User: The target is the nucleotidyl transferase AbiEii toxin (type IV TA system) from Weeksellaceae.

Target sequence: MKAEIMIQRLRDKFGTEALRSAVQLHTDYDKWQIEDLTIEELQGLYRRFFPQKTVTDVAVELANEKRLKELRSTVLKDASYIGLLEPDNWDRFNSWMLDLSPLKKPLKYYKIEEFQPLIRQFKSLRNKYEKQAKITGTKEWYHKHKLPIPLNN

Starting minibinder: SSEFAERLAEKARELIAQAEKDGDEDALEEAKLLLKFAEWLAKKDVVLGPREDVARFLREYEESLEEEDN

The two are predicted to dock like this:
Amino acid sequence: MKAEIMIQRLRDKFGTEALRSAVQLHTDYDKWQIEDLTIEELQGLYRRFFPQKTVTDVAVELANEKRLKELRSTVLKDASYIGLLEPDNWDRFNSWMLDLSPLKKPLKYYKIEEFQPLIRQFKSLRNKYEKQAKITGTKEWYHKHKLPIPLNN
Amino acid sequence: SSEFAERLAEKARELIAQAEKDGDEDALEEAKLLLKFAEWLAKKDVVLGPREDVARFLREYEESLEEEDN
């Protein structure tokens, strides 16, 4: 990598005094100006604050993104199936996630390891919906058969 | 599976372009390895899951390269 690129990125990350301190610490107080560093010293300093991503790191990041999208899709599919979520109306689903979900936060903030109790909760909701949808006249029955719910006076 | 390998290859090509622009030889070598891994993975028709699966398949890929060299 060109030295001028590394120097500029370090200057963009640090203010002048912080960069001077980083240079001093990296060189055991032998140098204090980034321009005085050898290419080896500069590369070492640069990699301390801008670590190289490995093949494994990149592949894991993309696999985690894919896994997270799959977990979110599972939840949204069940939410839609039971009538909590509609294509043009997320209000009930979003309120449910804030008020009743295991961690009481929006779906987008759930981490991969936090999904198991959420998925289990939606399995329970789905089972309750299925039982109610077999009973003629329930809200779930009307929803499953795609019929309008009669108005109450 | 082939969709994931395609996304991985696309990312690798982006990283190659950035590494060439920066003159970062270490990043370029790593991004080229990532691209070859993605191409190999596309032939395997597998779904990568947790970090252990990635590490296992990466070792399998590296082993396959050694066999070709011999």

Advisor: All structures and binding outcomes here come from computation, not from measurement.

User: What happens with F4T, D22L, D24Y and F37M in the binder?

Advisor: This mutant is predicted to be strongly deleterious. In the starting design, binder Phe4 rests against target Leu62, Ala63 and Lys66, while Asp22 and Asp24 form salt bridges with target Arg9 and Arg47. Phe37 only grazes the target. The mutant has no reliable binding pose. Shrinking Phe4 and removing both charges could each hurt, but their effects cannot be separated.

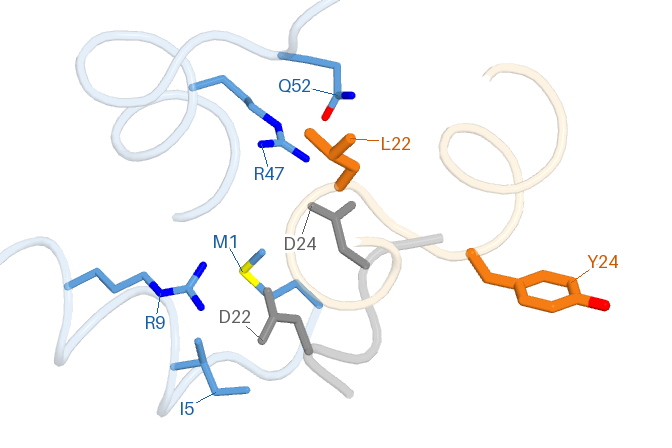
D24Y and D22L overlaid on the earlier pose near target Met1, Arg9 and Arg47, with old side chains gray, new ones orange and target residues blue. These views use one predicted model apiece and draw its polar contacts as dashes; the text counts only contacts that most of the models share.

User: And L58F alone?

Advisor: It is expected to enhance affinity. Binder position 58, in helix 3, touches target Val55 as either leucine or phenylalanine, and Phe37 in helix 2 now settles against that valine too. The larger ring probably tightens the hydrophobic packing around it. This becomes the best design so far, and L58F carries forward.

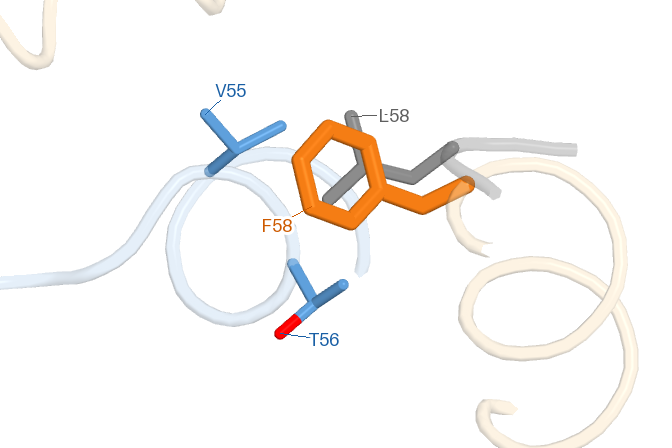
L58F beside target Val55 and Thr56.

User: What does L33F do to that design?

Advisor: A large drop in affinity is predicted. Binder Leu33, in helix 2, also contacts target Val55, but with phenylalanine there the complex cannot be modelled with confidence. The site may lack room for another rigid ring. A substitution that suits one side of a hydrophobic patch need not suit another.

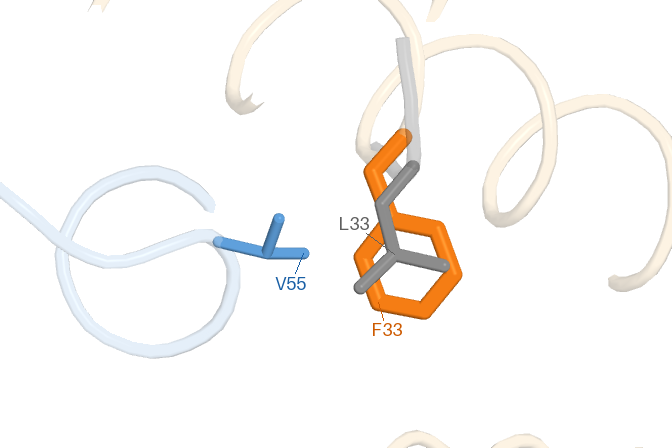
L33F next to target Val55.

User: How about F37N?

Advisor: It is predicted to be highly deleterious. Binder Phe37 lies against target Val55, and no dependable pose emerges with asparagine. A small polar amide is a poor partner for a valine, and losing the ring may also loosen the binder's own core.

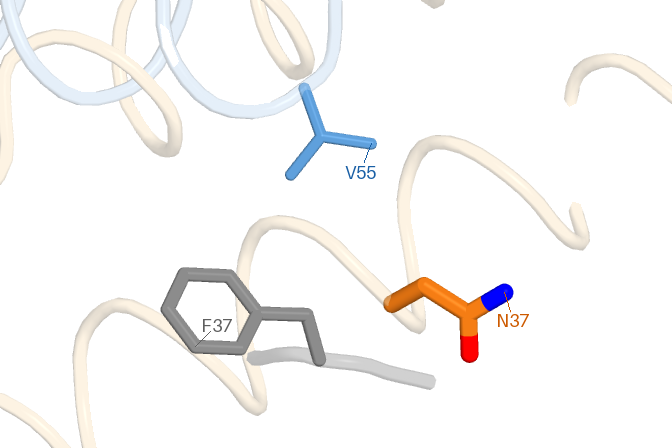
F37N superimposed on the earlier pose, with target Val55.

User: Suppose K21R, E30D, F37W and R51L are combined.

Advisor: Together they are expected to reduce affinity sharply. Binder Glu30 lies along target Thr54 and Val55 and hydrogen-bonds to the Val55 backbone. Arg51 pairs with target Asp57 and touches Val60, whereas Lys21 has no stable contact. The mutant's placement is uncertain. A shorter acid, a bulkier ring at 37 and a lost salt bridge are all possible causes.

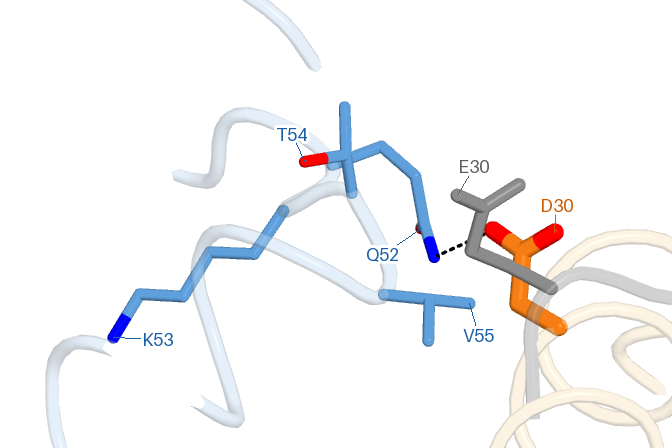
E30D near target Gln52, Lys53, Thr54 and Val55.

User: What about D24N, L33N, F37V and F58M?

Advisor: The prediction is strongly deleterious. Binder Asp24 touches target Met1, and Leu33, Phe37 and Phe58 all gather around target Val55. The mutant yields no trustworthy complex. Making that cluster smaller and more polar plausibly undoes it, though no single substitution can be blamed.

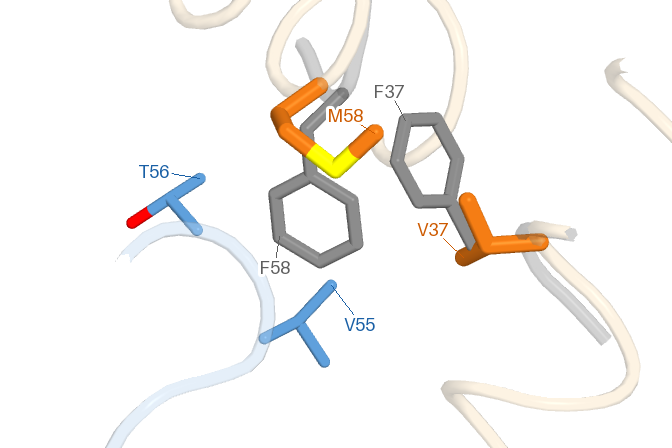
F58M and F37V laid onto the earlier pose beside target Val55 and Thr56.

User: How does the mutant with R7K, Q18E, E30P and L34F fare?

Advisor: Its predicted affinity falls steeply. Binder Arg7 and Gln18 only brush target Leu62 and Arg9, but Glu30 reaches the target's backbone and Leu34 sits against target Val55 and Val58. No credible pose remains. Proline could distort helix 2, and a ring at 34 could crowd the valines.

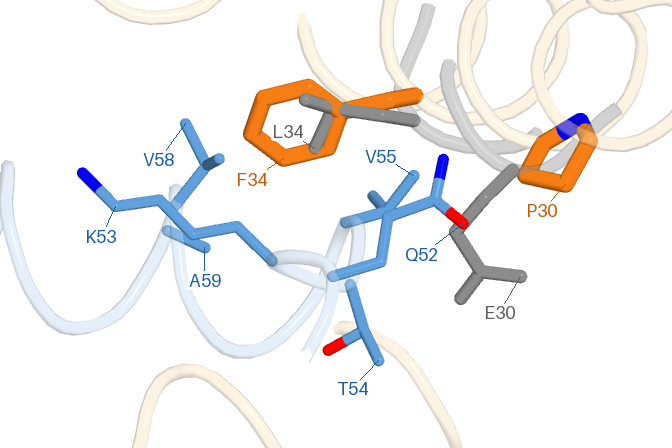
L34F and E30P with target Thr54, Val55, Val58 and nearby residues.

User: And L15K, Q18N, D24E and F37L?

Advisor: This set is expected to reduce affinity greatly. Binder Leu15, in helix 1, covers target Val58, Gln18 is peripheral, and Asp24 and Phe37 meet target Met1 and Val55. The mutant's binding mode is unresolved. A charged lysine beside a valine is one suspect, and the lost ring at 37 is another.

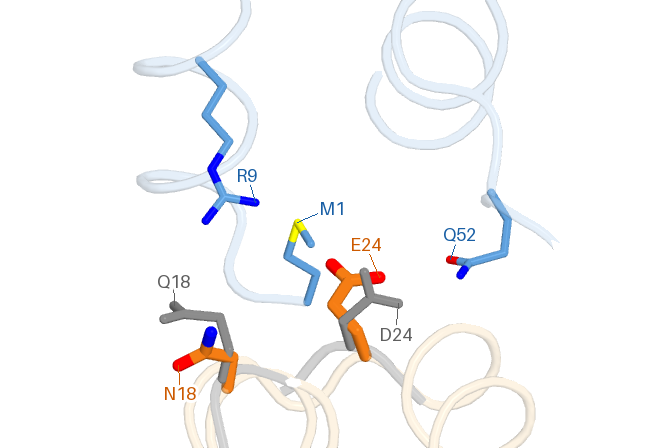
D24E and Q18N overlaid on the earlier pose near target Met1, Arg9 and Gln52.

User: What if the only substitution is F58Y?

Advisor: That is predicted to be neutral. Binder Tyr58 keeps the contact with target Val55 and adds one with Thr56, while binder Leu33 loses touch with Val55. The gain and loss may offset each other. Either ring seems acceptable here, and Phe58 stays.

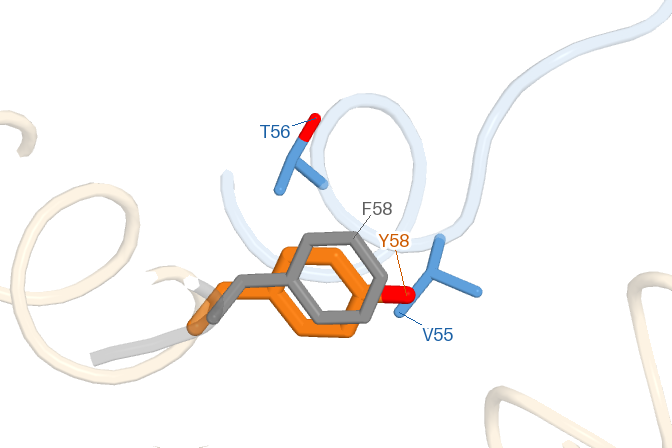
F58Y beside target Val55 and Thr56.

User: What comes of K11Y, L33Y, R51K and V54T?

Advisor: The combination is predicted to be severely deleterious. Beforehand, binder Lys11 leans on target Leu62, Leu33 on Val55, and Val54 on Thr56, Ala59 and Val60, while Arg51 pairs with target Asp57. Afterwards, the binder cannot be placed reliably. Tyrosine at 33 may share phenylalanine's difficulty there, but the other substitutions could contribute.

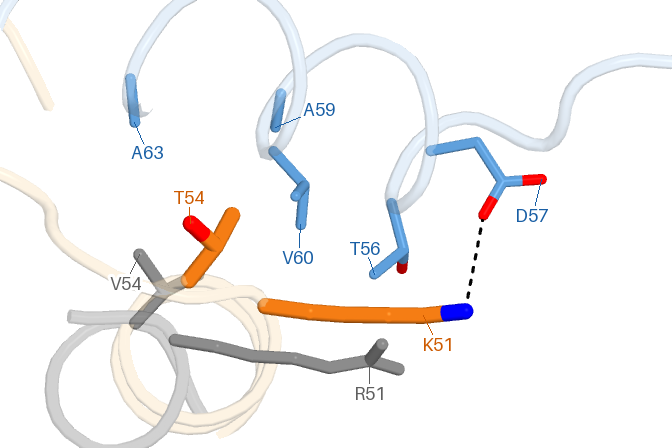
V54T and R51K near target Thr56, Asp57, Ala59 and Val60.

User: How about D24E, D26N, E30D and L34K?

Advisor: Much weaker binding is expected. In the best design so far, binder Asp26 forms the salt bridge with target Arg47, Asp24 touches target Met1, and Glu30 and Leu34 meet target Val55. The mutant has no convincing pose. It removes the charge at 26 and puts one where Leu34 covers target valines, either of which might be costly.

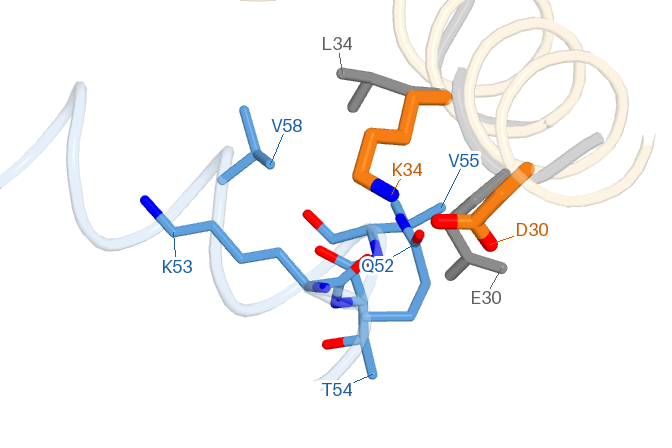
L34K and E30D superimposed on the earlier pose near target Thr54, Val55 and Val58.

User: What about Q18Y, D26Q, L33Y and F37L?

Advisor: These are predicted to be very deleterious as a group. Binder Gln18 hardly reaches target Arg9, but neutralizing Asp26 removes the partner of target Arg47, and the other substitutions reshape the cluster around target Val55. The modelled complex is unreliable. Moving the ring from 37 to 33 may not preserve the fit, although that is not tested alone.

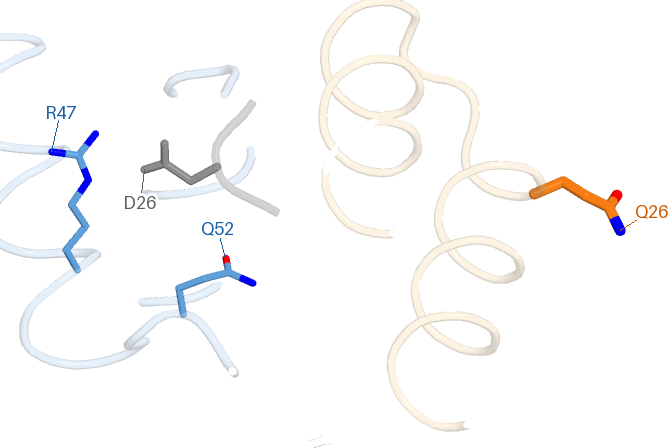
D26Q laid onto the earlier pose beside target Arg47 and Gln52.

User: And L8V, E30Q, V47F and Y61N?

Advisor: This mutant is predicted to be beneficial. Binder Val8 keeps Leu8's contact with target Leu62 but not with Ala59. Gln30 lies against target Gln52, giving up Glu30's contacts with Thr54 and Val55, including the hydrogen bond. Binder positions 47 and 61 make no lasting target contact before or after.

Elsewhere, binder Pro50 now meets target Ala59, Val60 and Ala63, while binder Leu15 leaves target Val58 and binder Val54 leaves target Val60. A small shift that seats Pro50 on the target helix may explain the gain, but no one substitution can take the credit. All four carry forward in the new best design so far.

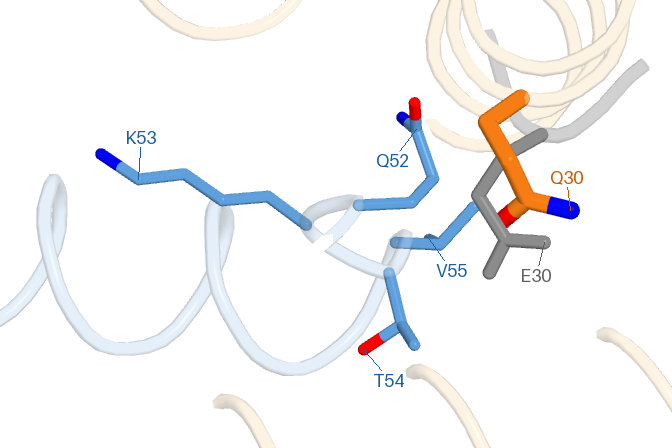
E30Q with target Gln52, Lys53, Thr54 and Val55.

User: What does F4R do on that background?

Advisor: It is expected to reduce affinity substantially. Binder Phe4 spans target Leu62, Ala63 and Lys66, whereas Arg4 finds no stable contact. Binder Arg7 also loses target Leu62, and a salt bridge gained between binder Asp26 and target Arg47 does not compensate. This patch probably needs a hydrophobic face, and target Lys66 may repel the added positive charge.

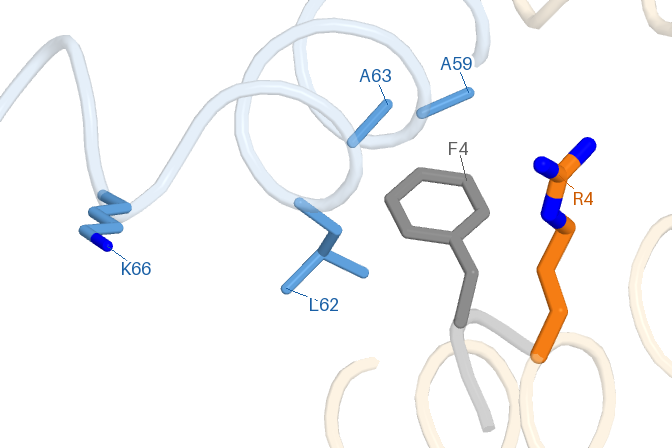
F4R near target Ala59, Leu62, Ala63 and Lys66.

User: And S1Q?

Advisor: Predicted affinity is essentially unchanged. Ser1, at the binder's N-terminus, only skims target Lys66, and glutamine makes no persistent contact, so little seems to be at stake. Ser1 stays.

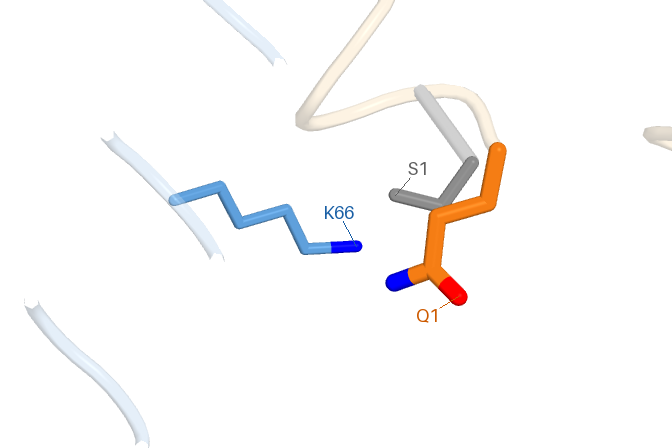
S1Q beside target Lys66.

User: How does R7M compare?

Advisor: It comes out neutral in the predictions. Binder Arg7 touches target Leu62 and forms a salt bridge with Glu65. Methionine keeps Leu62, loses the bridge and reaches target Lys66, as binder Glu3 now does too. The extra packing may make up for the lost charge pair. Arg7 is retained.

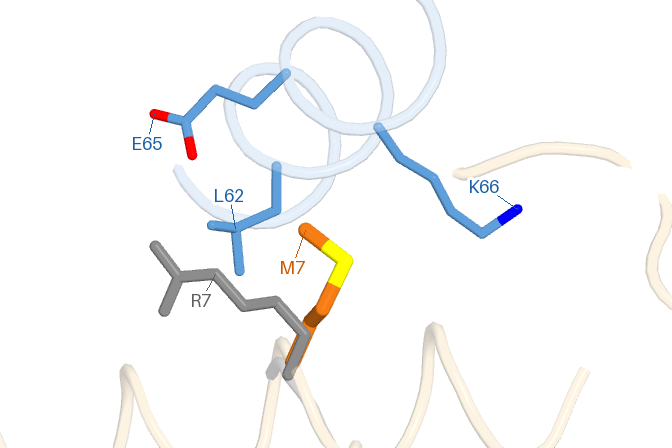
R7M with target Leu62, Glu65 and Lys66.

User: What about S1W, V8M, D26T and L34E?

Advisor: A strongly deleterious effect is predicted. Binder Ser1 and Asp26 are at the fringe of the interface, Val8 touches target Leu62, and Leu34 covers target Val55 and Val58. No secure pose is found for the mutant. Burying a carboxylate against those valines is a likely cause, though it is not isolated.

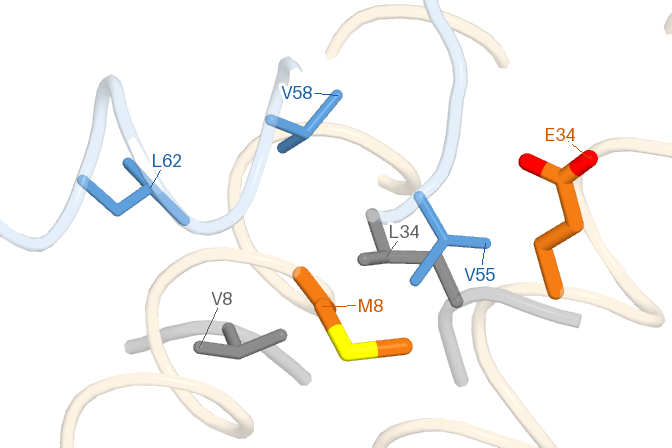
L34E and V8M overlaid on the earlier pose near target Val55, Val58 and Leu62.

User: Which design is best overall, and what does this target want from a binder?

Advisor: The best carries L8V, E30Q, V47F, L58F and Y61N. It has a confidently modelled interface and is predicted to bind far better than the starting design.

Final sequence: SSEFAERVAEKARELIAQAEKDGDEDALEQAKLLLKFAEWLAKKDVFLGPREDVARFFRENEESLEEEDN

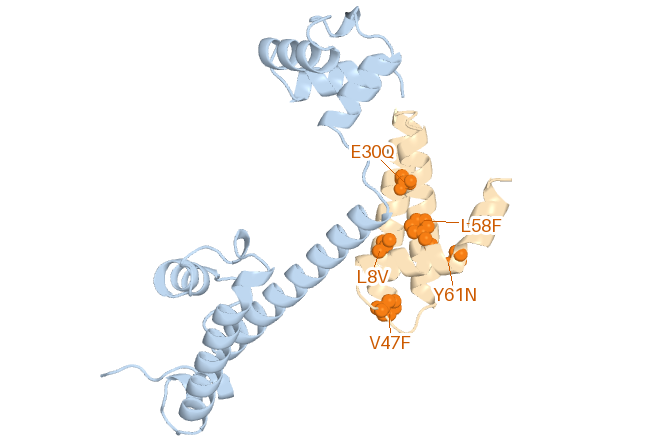
The final complex, with the target pale blue, the binder pale orange and side chains that differ from the start as orange spheres.

The predictions favor hydrophobic coverage of the target helix from Val55 to Lys66. Binder Leu33, Leu34, Phe37 and Val54 surround target Val55, and Pro50 sits on target Ala59, Val60 and Ala63. Binder Phe4, Val8 and the long side chains of Arg7 and Lys11 cover target Leu62. An aromatic residue is preferred over leucine at binder position 58, perhaps partly as internal support, since it is not among the final design's direct contacts.

At the edge, binder Asp22 and Asp24 pair with target Arg9 and Arg47, and binder Gly23 hydrogen-bonds to the backbone of target Met1, though none is tested alone. Binder positions 1 and 7 tolerate the single substitutions tried, and the hydrogen bond from Glu30 appears dispensable.

The clearest things to avoid in the binder are arginine at 4, phenylalanine at 33 and asparagine at 37. Charges at 34 also look unfavorable, but only on the evidence of combined substitutions. Overall, the predictions favor a snug nonpolar center with charged partners around its rim.